Q: The target is a transferrin-binding protein-like solute binding protein from Rhizobium meliloti.

Target sequence: MGAFSLGSETAKADVPTSSTATFKGTAGGIYVDTVGYDVMSADAALDVDFGDNTARFRTNNTRLEAGGTAANLDMSGKLDIAAGGLSGNIATADQSMSGTVDGRFYGSGAQEVGGTFDLKGNNATMVGGYGTVKQP

Starting binder: DWKEELKKEFKELLKKAKKKKKEKEARRVEKLLKVLKKARKLLERMRKESGGSPAGREMIQKLSELMREVFVNELEKLEEKVDQ

Structure prediction before any mutation:
């Protein structure tokens, strides 16, 4: 959760308005289904278009601490940017869960994004947080 | 502190499940207790790393509430199965 330690929320006036950026980092949380309970981790990324006020959230290399590799739980979805925040709908790669993701920009010049996700499916739930850092 | 309250409830449910010889349910409660401990550590780490800003505190509180709902729902499901 490195992005969560990165300082002040970016003020609205400091959010770029006409460029694109890629943010990369990590996600972590808990996963529950009818079989068991587990801790999840993944690589997280956002592809942000400040000109369109949109972003695409994605995770890769999802793993369950006890269950191992879980690429079927990789998440993706489109987010809208408004008032310095991000929000949108996401689903897992296997479509077994869907839900919401939110985020905020941190640092001068919007150097970082952090937020939460909350997905539900038939007899399954995944909730967690993510943190990412702007790439060169 | 909802995490301590739920820990007590899961421990009580574990004792009830074992007394009623509900072994499948007892194993699920044991697994849930382990995940609860790890969720607690995750939230504590996030608080140390990001709790210095208002936005970071809001995010941590939202995640804490989301996790609480998950554990409460699981407690209710397991209580029903143990009581059957």
């Amino acid at each position: 959760m490195g992005a969560f330690s990165l300082g002040s929320e970016t003020a609205k006036a400091d959010v770029p308005t006409s460029s694109t950026a890629t943010f990369k980092g990590t996600a972590g949380g808990i996963y529950v289904d009818t079989v068991g309970y587990d801790v999840m981790s993944a690589d997280a990324a956002l592809d942000v278009d400040f000109g369109d006020n949109t972003a695409r959230f994605r995770t890769n290399n999802t793993r369950l601490e006890a269950g191992g590799t879980a690429a079927n739980l990789d998440m993706s979805g489109k987010l809208d940017i408004a008032a310095g925040g991000l929000s949108g709908n996401i689903a897992t790669a296997d479509q077994s869960m869907s839900g919401t993701v939110d985020g905020r920009f941190y640092g001068s010049g919007a150097q970082e994004v952090g937020g939460t996700f909350d997905l539900k499916g038939n007899n399954a739930t995944m909730v967690g947080g993510y943190g990412t850092v702007k790439q060169p | 502190d909802w995490k301590e309250e739920l820990k007590k409830e899961f421990k009580e449910l574990l004792k009830k499940a074992k007394k009623k010889k509900k072994e499948k349910e007892a194993r699920r409660v044991e697994k849930l207790l382990k995940v609860l401990k790890k969720a607690r550590k995750l939230l504590e780490r996030m608080r140390k790393e990001s709790g210095g800003s208002p936005a970071g505190r809001e995010m941590i509180q939202k995640l804490s509430e989301l996790m609480r709902e998950v554990f409460v729902n699981e407690l209710e499901k397991l209580e029903e199965k143990v009581d059957q």

A: All structures and mutation effects here come from computation, not from experimental measurement.

Q: What does V70->I do in the binder's third helix?

A: V70 rests against target I30, V32 and V127. Predicted binding is weaker with the mutation. Isoleucine keeps target I30 but trades the other two for Y37, and binder R28 loses hydrogen bonds. The extra methyl group may disturb how the helix sits.

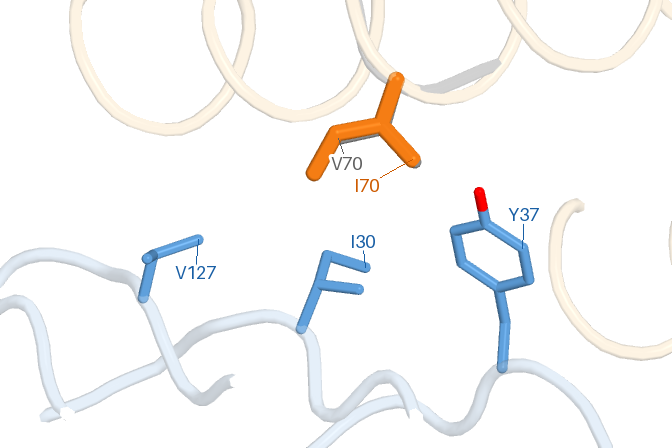
V70->I is shown by target I30, Y37 and V127, with the old side chain gray, the new one orange and target residues blue. Each close-up shows one of several predicted models, with close polar atoms joined by dashes; only those that persist from model to model count as bonds in the text.

Q: What about L32->F/M67->L?

A: L32, in helix 2, touches target Y37, and M67, in helix 3, touches target I30. This mutant is expected to be a far weaker binder. Both contacts persist and L67 adds target V127, but binder R28 loses its hydrogen bond to target Y37, and binder A55 leaves target Y106. Neither mutation can be blamed alone.

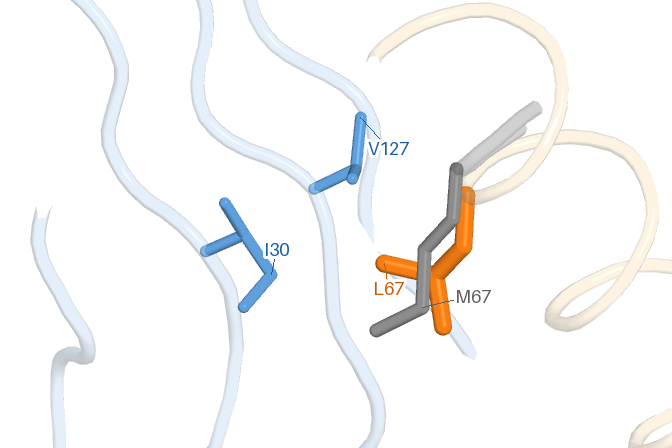
M67->L is shown with target I30 and V127.

Q: And R28->F?

A: From helix 2, R28 hydrogen-bonds to the backbone of target D33, T34 and V35, and both bonds to and leans on target Y37. Predicted binding is about the same, so the baseline stays. Phenylalanine only grazes target T34, V35 and Y37, suggesting that those hydrogen bonds add little net benefit.

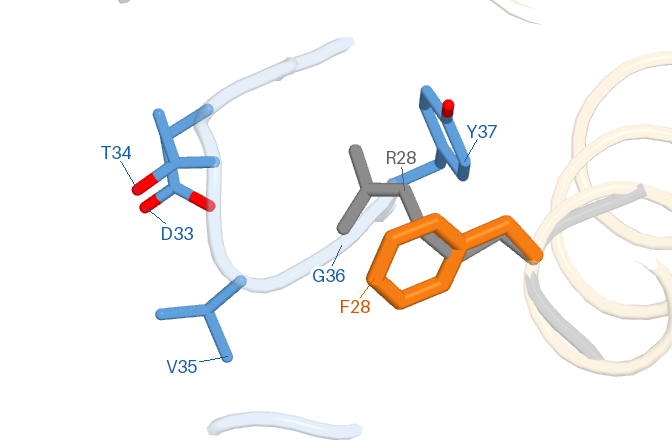
R28->F appears beside target residues D33 through Y37.

Q: How does L63->V fare?

A: L63, in helix 3, lies over target G128. The mutation is computed to be favorable and enters the baseline. Valine touches the same glycine, so the contacts offer no clear explanation. Perhaps a shorter side chain lets the helix settle against the flat strand surface.

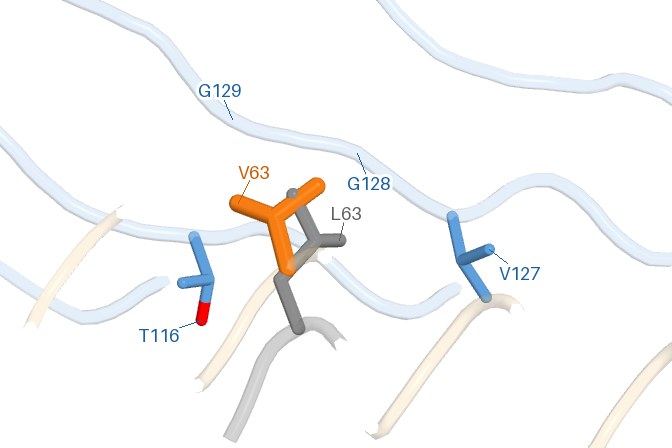
L63->V is shown with target T116, V127, G128 and G129.

Q: What happens with E74->P?

A: E74, in helix 3, contacts target V32 and Y37 and hydrogen-bonds to the latter. Predicted binding is much weaker. Proline makes no lasting target contact, and binder R28, K31 and V35 lose contacts too, although binder M59 gains target G129. Lacking a backbone NH, proline probably distorts the helix besides removing glutamate's interactions.

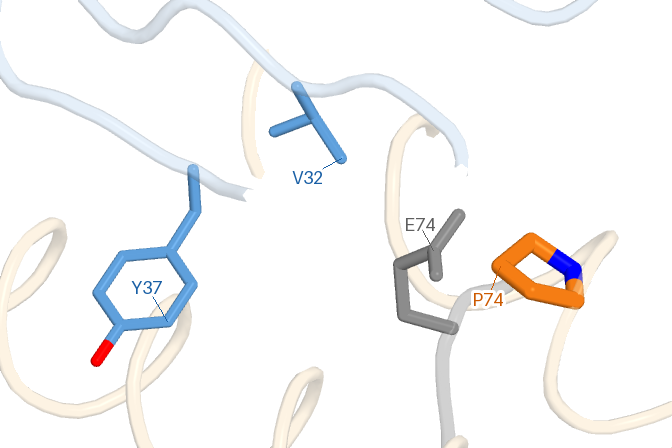
E74->P appears with target V32 and Y37.

Q: What does L42->K do?

A: L42, in helix 2, sits against target G29. The mutation is computed to be roughly neutral and is not kept. Lysine meets target V39 instead, so its long aliphatic stem may simply exchange one modest contact for another.

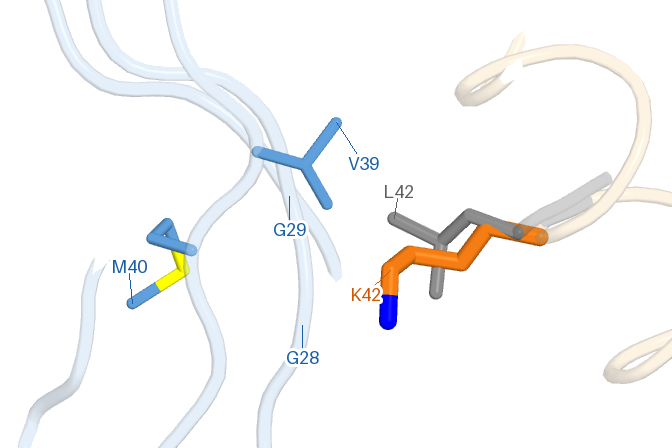
L42->K is shown near target G28, G29, V39 and M40.

Q: And V35->R on the binder?

A: This helix 2 valine touches target Y37 and D38. The mutant is expected to be a much weaker binder. Arginine contacts target Y37 and hydrogen-bonds to its backbone, but the binder adopts a different pose. A long, charged side chain probably fits poorly in the original arrangement.

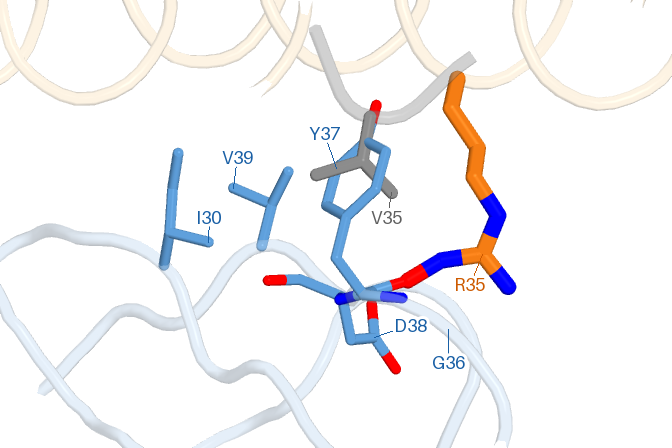
Binder V35->R is shown with target I30 and G36 through V39.

Q: What is the effect of L66->Y?

A: L66, in helix 3, lies against target D118 and V127. The change is computed to be unfavorable. Tyrosine retains both and also reaches target T116, so more contact need not help. Its rigid ring or polar hydroxyl may be awkward to accommodate here.

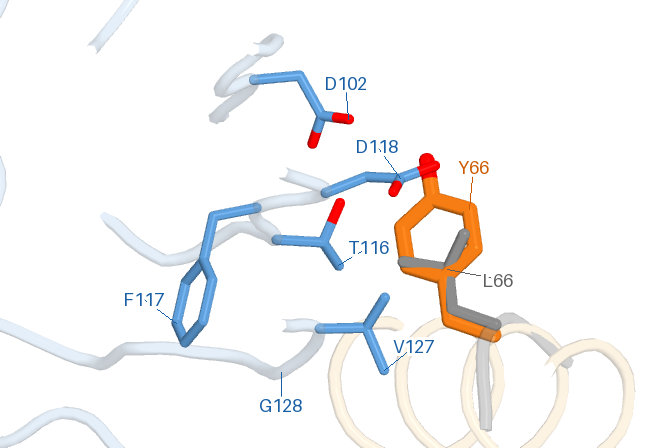
L66->Y appears among target residues including T116, D118 and V127.

Q: How about F71->Y?

A: F71, in helix 3, touches target I30. Predicted binding is weaker with tyrosine. The contact is unchanged, leaving the cause uncertain, but placing a hydroxyl near a hydrophobic patch may carry a desolvation cost.

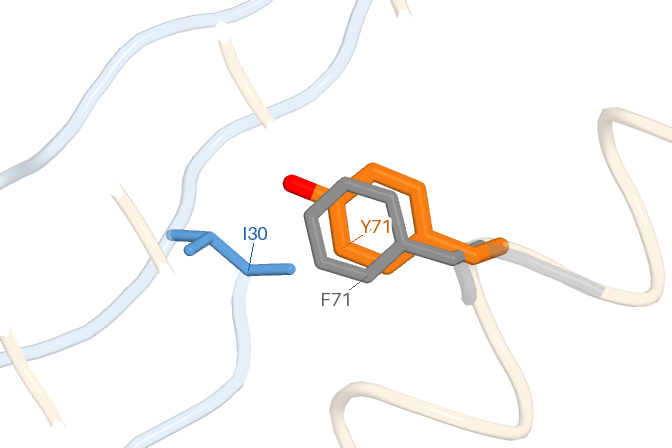
F71->Y is shown beside target I30.

Q: What comes of A55->E?

A: A55, near the start of helix 3, touches target Y106. The mutant is expected to be a stronger binder and becomes the baseline. E55 keeps that contact and adds a backbone-mediated hydrogen bond with the tyrosine. No salt bridge appears, so the gain may reflect better placement of the helix end.

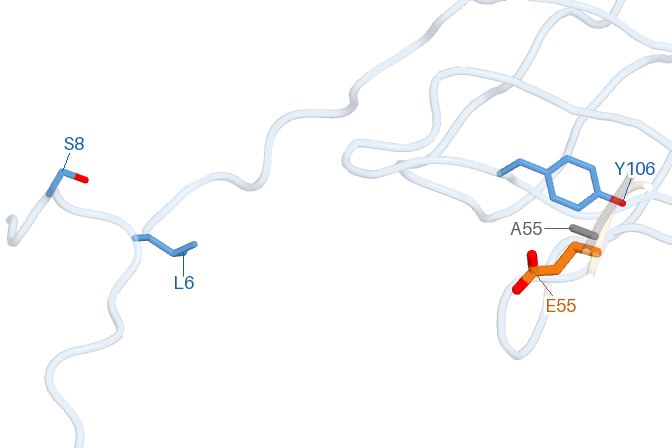
A55->E appears with target L6, S8 and Y106.

Q: And V35->L/G56->K?

A: Binder V35 contacts target Y37 and D38, while G56, in helix 3, only brushes target Y106. Predicted binding is stronger, and both mutations are carried forward. L35 additionally reaches target I30, and K56 lies against target Y106 and forms a salt bridge with target E112. Binder L42, M46 and M67 lose contacts with target glycines. Fuller hydrophobic packing and charge pairing could each help, but their shares cannot be separated.

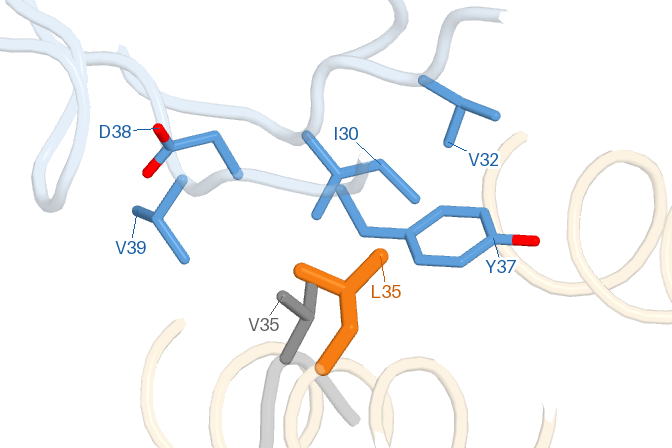
Binder V35->L is shown with target I30, V32, Y37, D38 and V39.

Q: What does M67->F do on this baseline?

A: M67 touches target I30. There is little change in predicted binding, so methionine stays. Phenylalanine adds target G29 and V127, while binder V70 loses target V32 and binder R28 loses its bond to the target D33 backbone. The gains and losses may cancel.

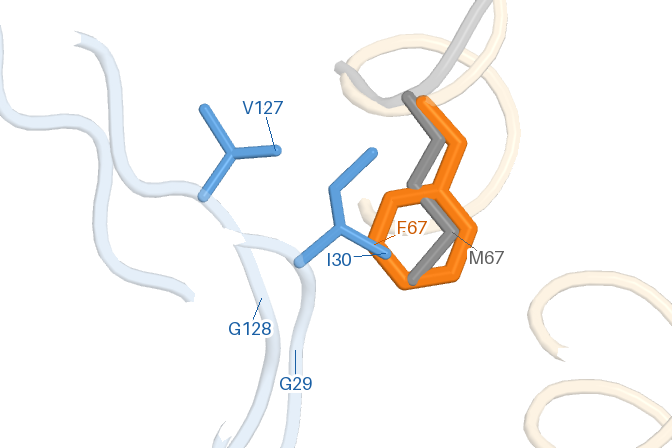
M67->F appears with target G29, I30, V127 and G128.

Q: What about R28->K?

A: R28 still bonds to target Y37 and the backbone of target D33 through V35. The mutation is computed to be about neutral and is not retained. Lysine merely rests on target Y37, binder E74 loses its hydrogen bond to that tyrosine, and binder M67 gains target G29. Arginine's network again looks dispensable, perhaps because water can satisfy the same groups.

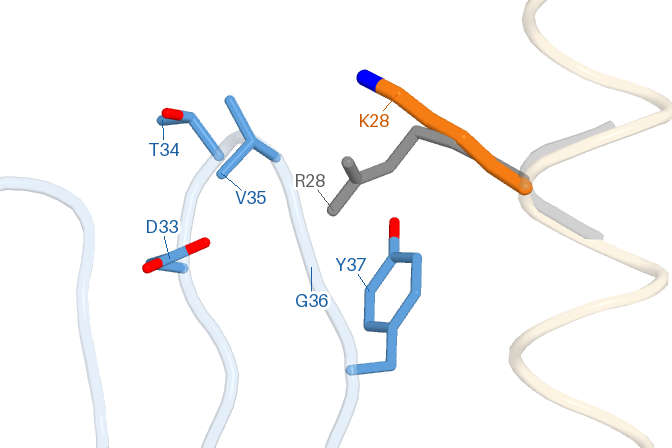
R28->K is shown beside target D33 through Y37.

Q: And the pair R28->K/E55->A?

A: R28 has those same bonds, and E55 touches target Y106, now without its hydrogen bond. This mutant is expected to bind about as well as the baseline, which stands. A55 still touches target Y106, and the other changes match R28->K alone. Glutamate's earlier advantage may therefore depend on context, fading once binder L35 and K56 are present.

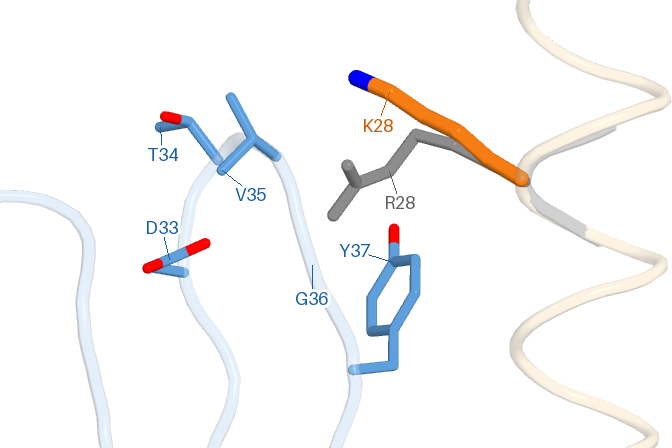
The R28->K mutation of this pair appears with target D33 through Y37.

Q: How does R28->K/I60->V compare?

A: R28 engages the same target loop and Y37, whereas I60, in helix 3, has no persistent target contact. Predicted binding is essentially unchanged, and neither mutation is kept. V60 also stays off the target, and the contacts shift as with R28->K alone, so the missing methyl group seems unimportant.

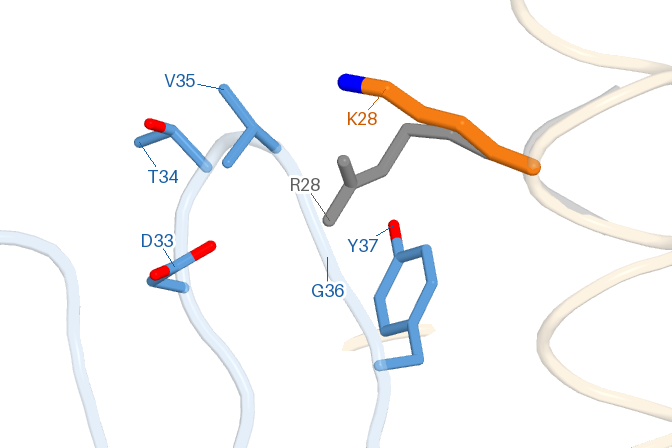
R28->K from this double mutant is shown near target D33 through Y37.

Q: What happens with E76->N?

A: E76, in helix 3, has no stable partner on the target. The change is computed to be about neutral and is left out. Asparagine finds no partner either, which probably explains why losing the charge matters little.

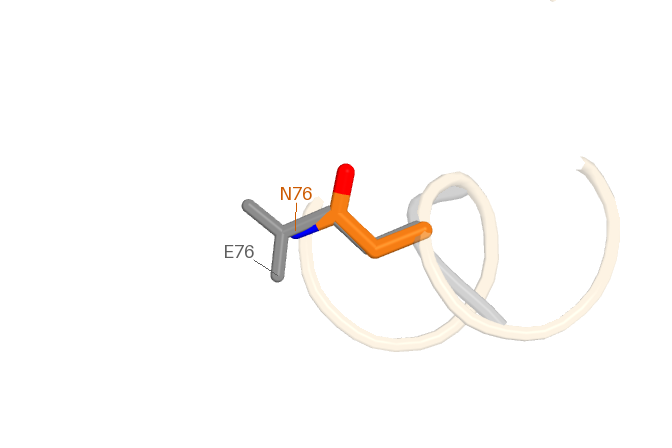
E76->N is shown with no target residue near enough to draw.

Q: And M46->F?

A: M46, in helix 2, skims target G128's neighbor G129 as well as target G28. The mutant is expected to be a comparable binder, leaving the baseline as it is. Phenylalanine sits more fully on target G28 and G129, and binder L42 gains target G28. Extra coverage here apparently adds little.

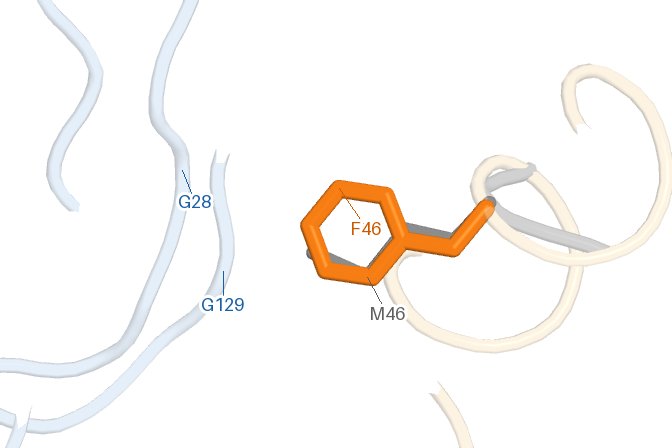
M46->F appears with target G28 and G129.

Q: What about K15->A/M67->F?

A: K15, in helix 1, makes no sustained target contact, and M67 touches target I30. Predicted binding stays about level, so the pair is not adopted. A15 remains off the interface, and F67 again adds target G29 and V127 while binder V70 loses target V32, suggesting a similar trade as before.

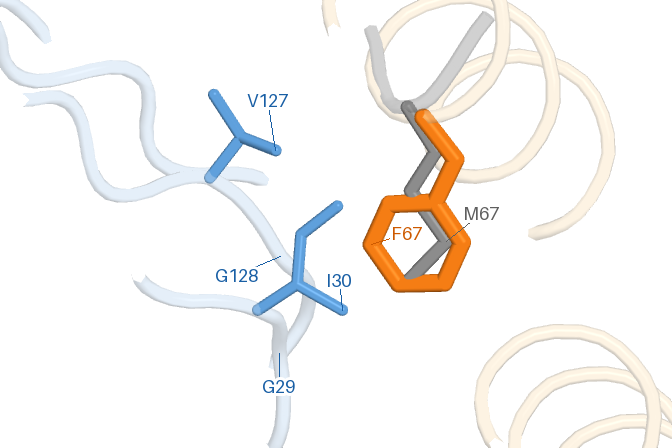
M67->F from this pair is shown with target G29, I30, V127 and G128.

Q: What does L35->F do?

A: L35 contacts target I30, Y37 and D38. The mutation is computed to be roughly neutral, and leucine stays. Phenylalanine keeps those partners. Binder M46 gains target G28, while binder K38 and F71 lose packing against target E65 and I30, respectively. Since a ring is tolerated, arginine's trouble here probably involves charge or shape more than bulk.

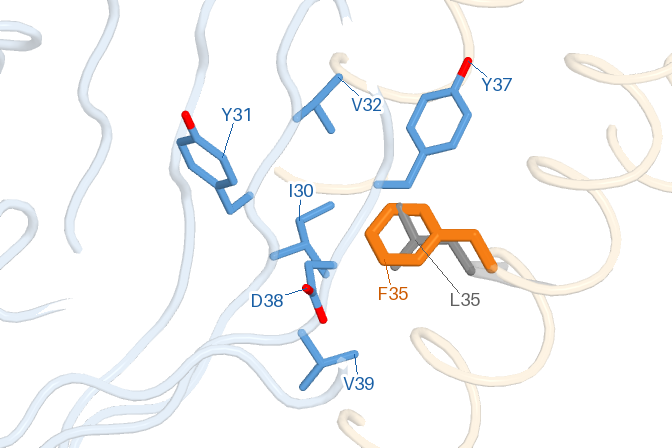
L35->F appears among target residues including I30, Y37 and D38.

Q: Which design is best overall?

A: The one carrying V35->L/A55->E/G56->K/L63->V, which has a confidently predicted interface and is expected to be a far stronger binder than the start.

Final sequence: DWKEELKKEFKELLKKAKKKKKEKEARRVEKLLKLLKKARKLLERMRKESGGSPEKREMIQKVSELMREVFVNELEKLEEKVDQ

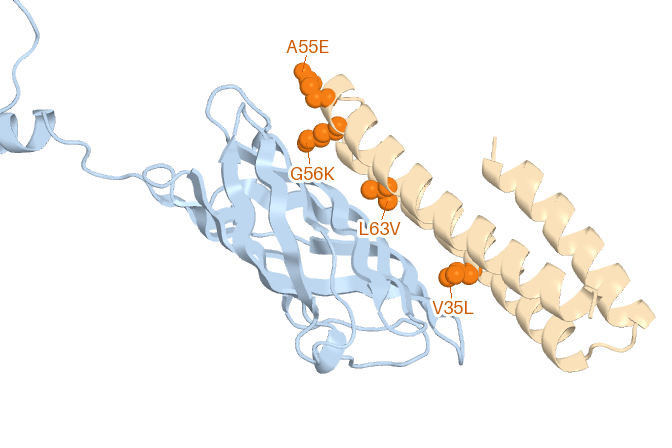
The final complex shows the target in pale blue and the binder in pale orange, with mutated side chains as orange spheres.

Q: What does this target want from a binder?

A: The predictions favor two helices laying a hydrophobic face across the target's strands. Binder L35, M67, V70 and F71 gather around target I30, with L66 and V70 covering target V127. Binder M59 and V63 lie over target glycines, which have no side chains to fill the space between the partners. Valine is preferred to leucine at binder position 63 and to isoleucine at 70, while 35 and 67 tolerate phenylalanine.

Around that core, the modelled interface pairs binder K38, K56 and E58 with the oppositely charged target E65, E112 and R104, respectively. Binder E55 and K56 flank target Y106, and binder R28, K31, L32, L35 and E74 surround target Y37, though lysine or phenylalanine can replace R28 with little effect.

The predictions disfavor arginine at binder position 35, proline at 74, tyrosine at 66 or 71, and the L32->F/M67->L combination. They favor an intact helix and well-fitted nonpolar side chains over simply adding contacts.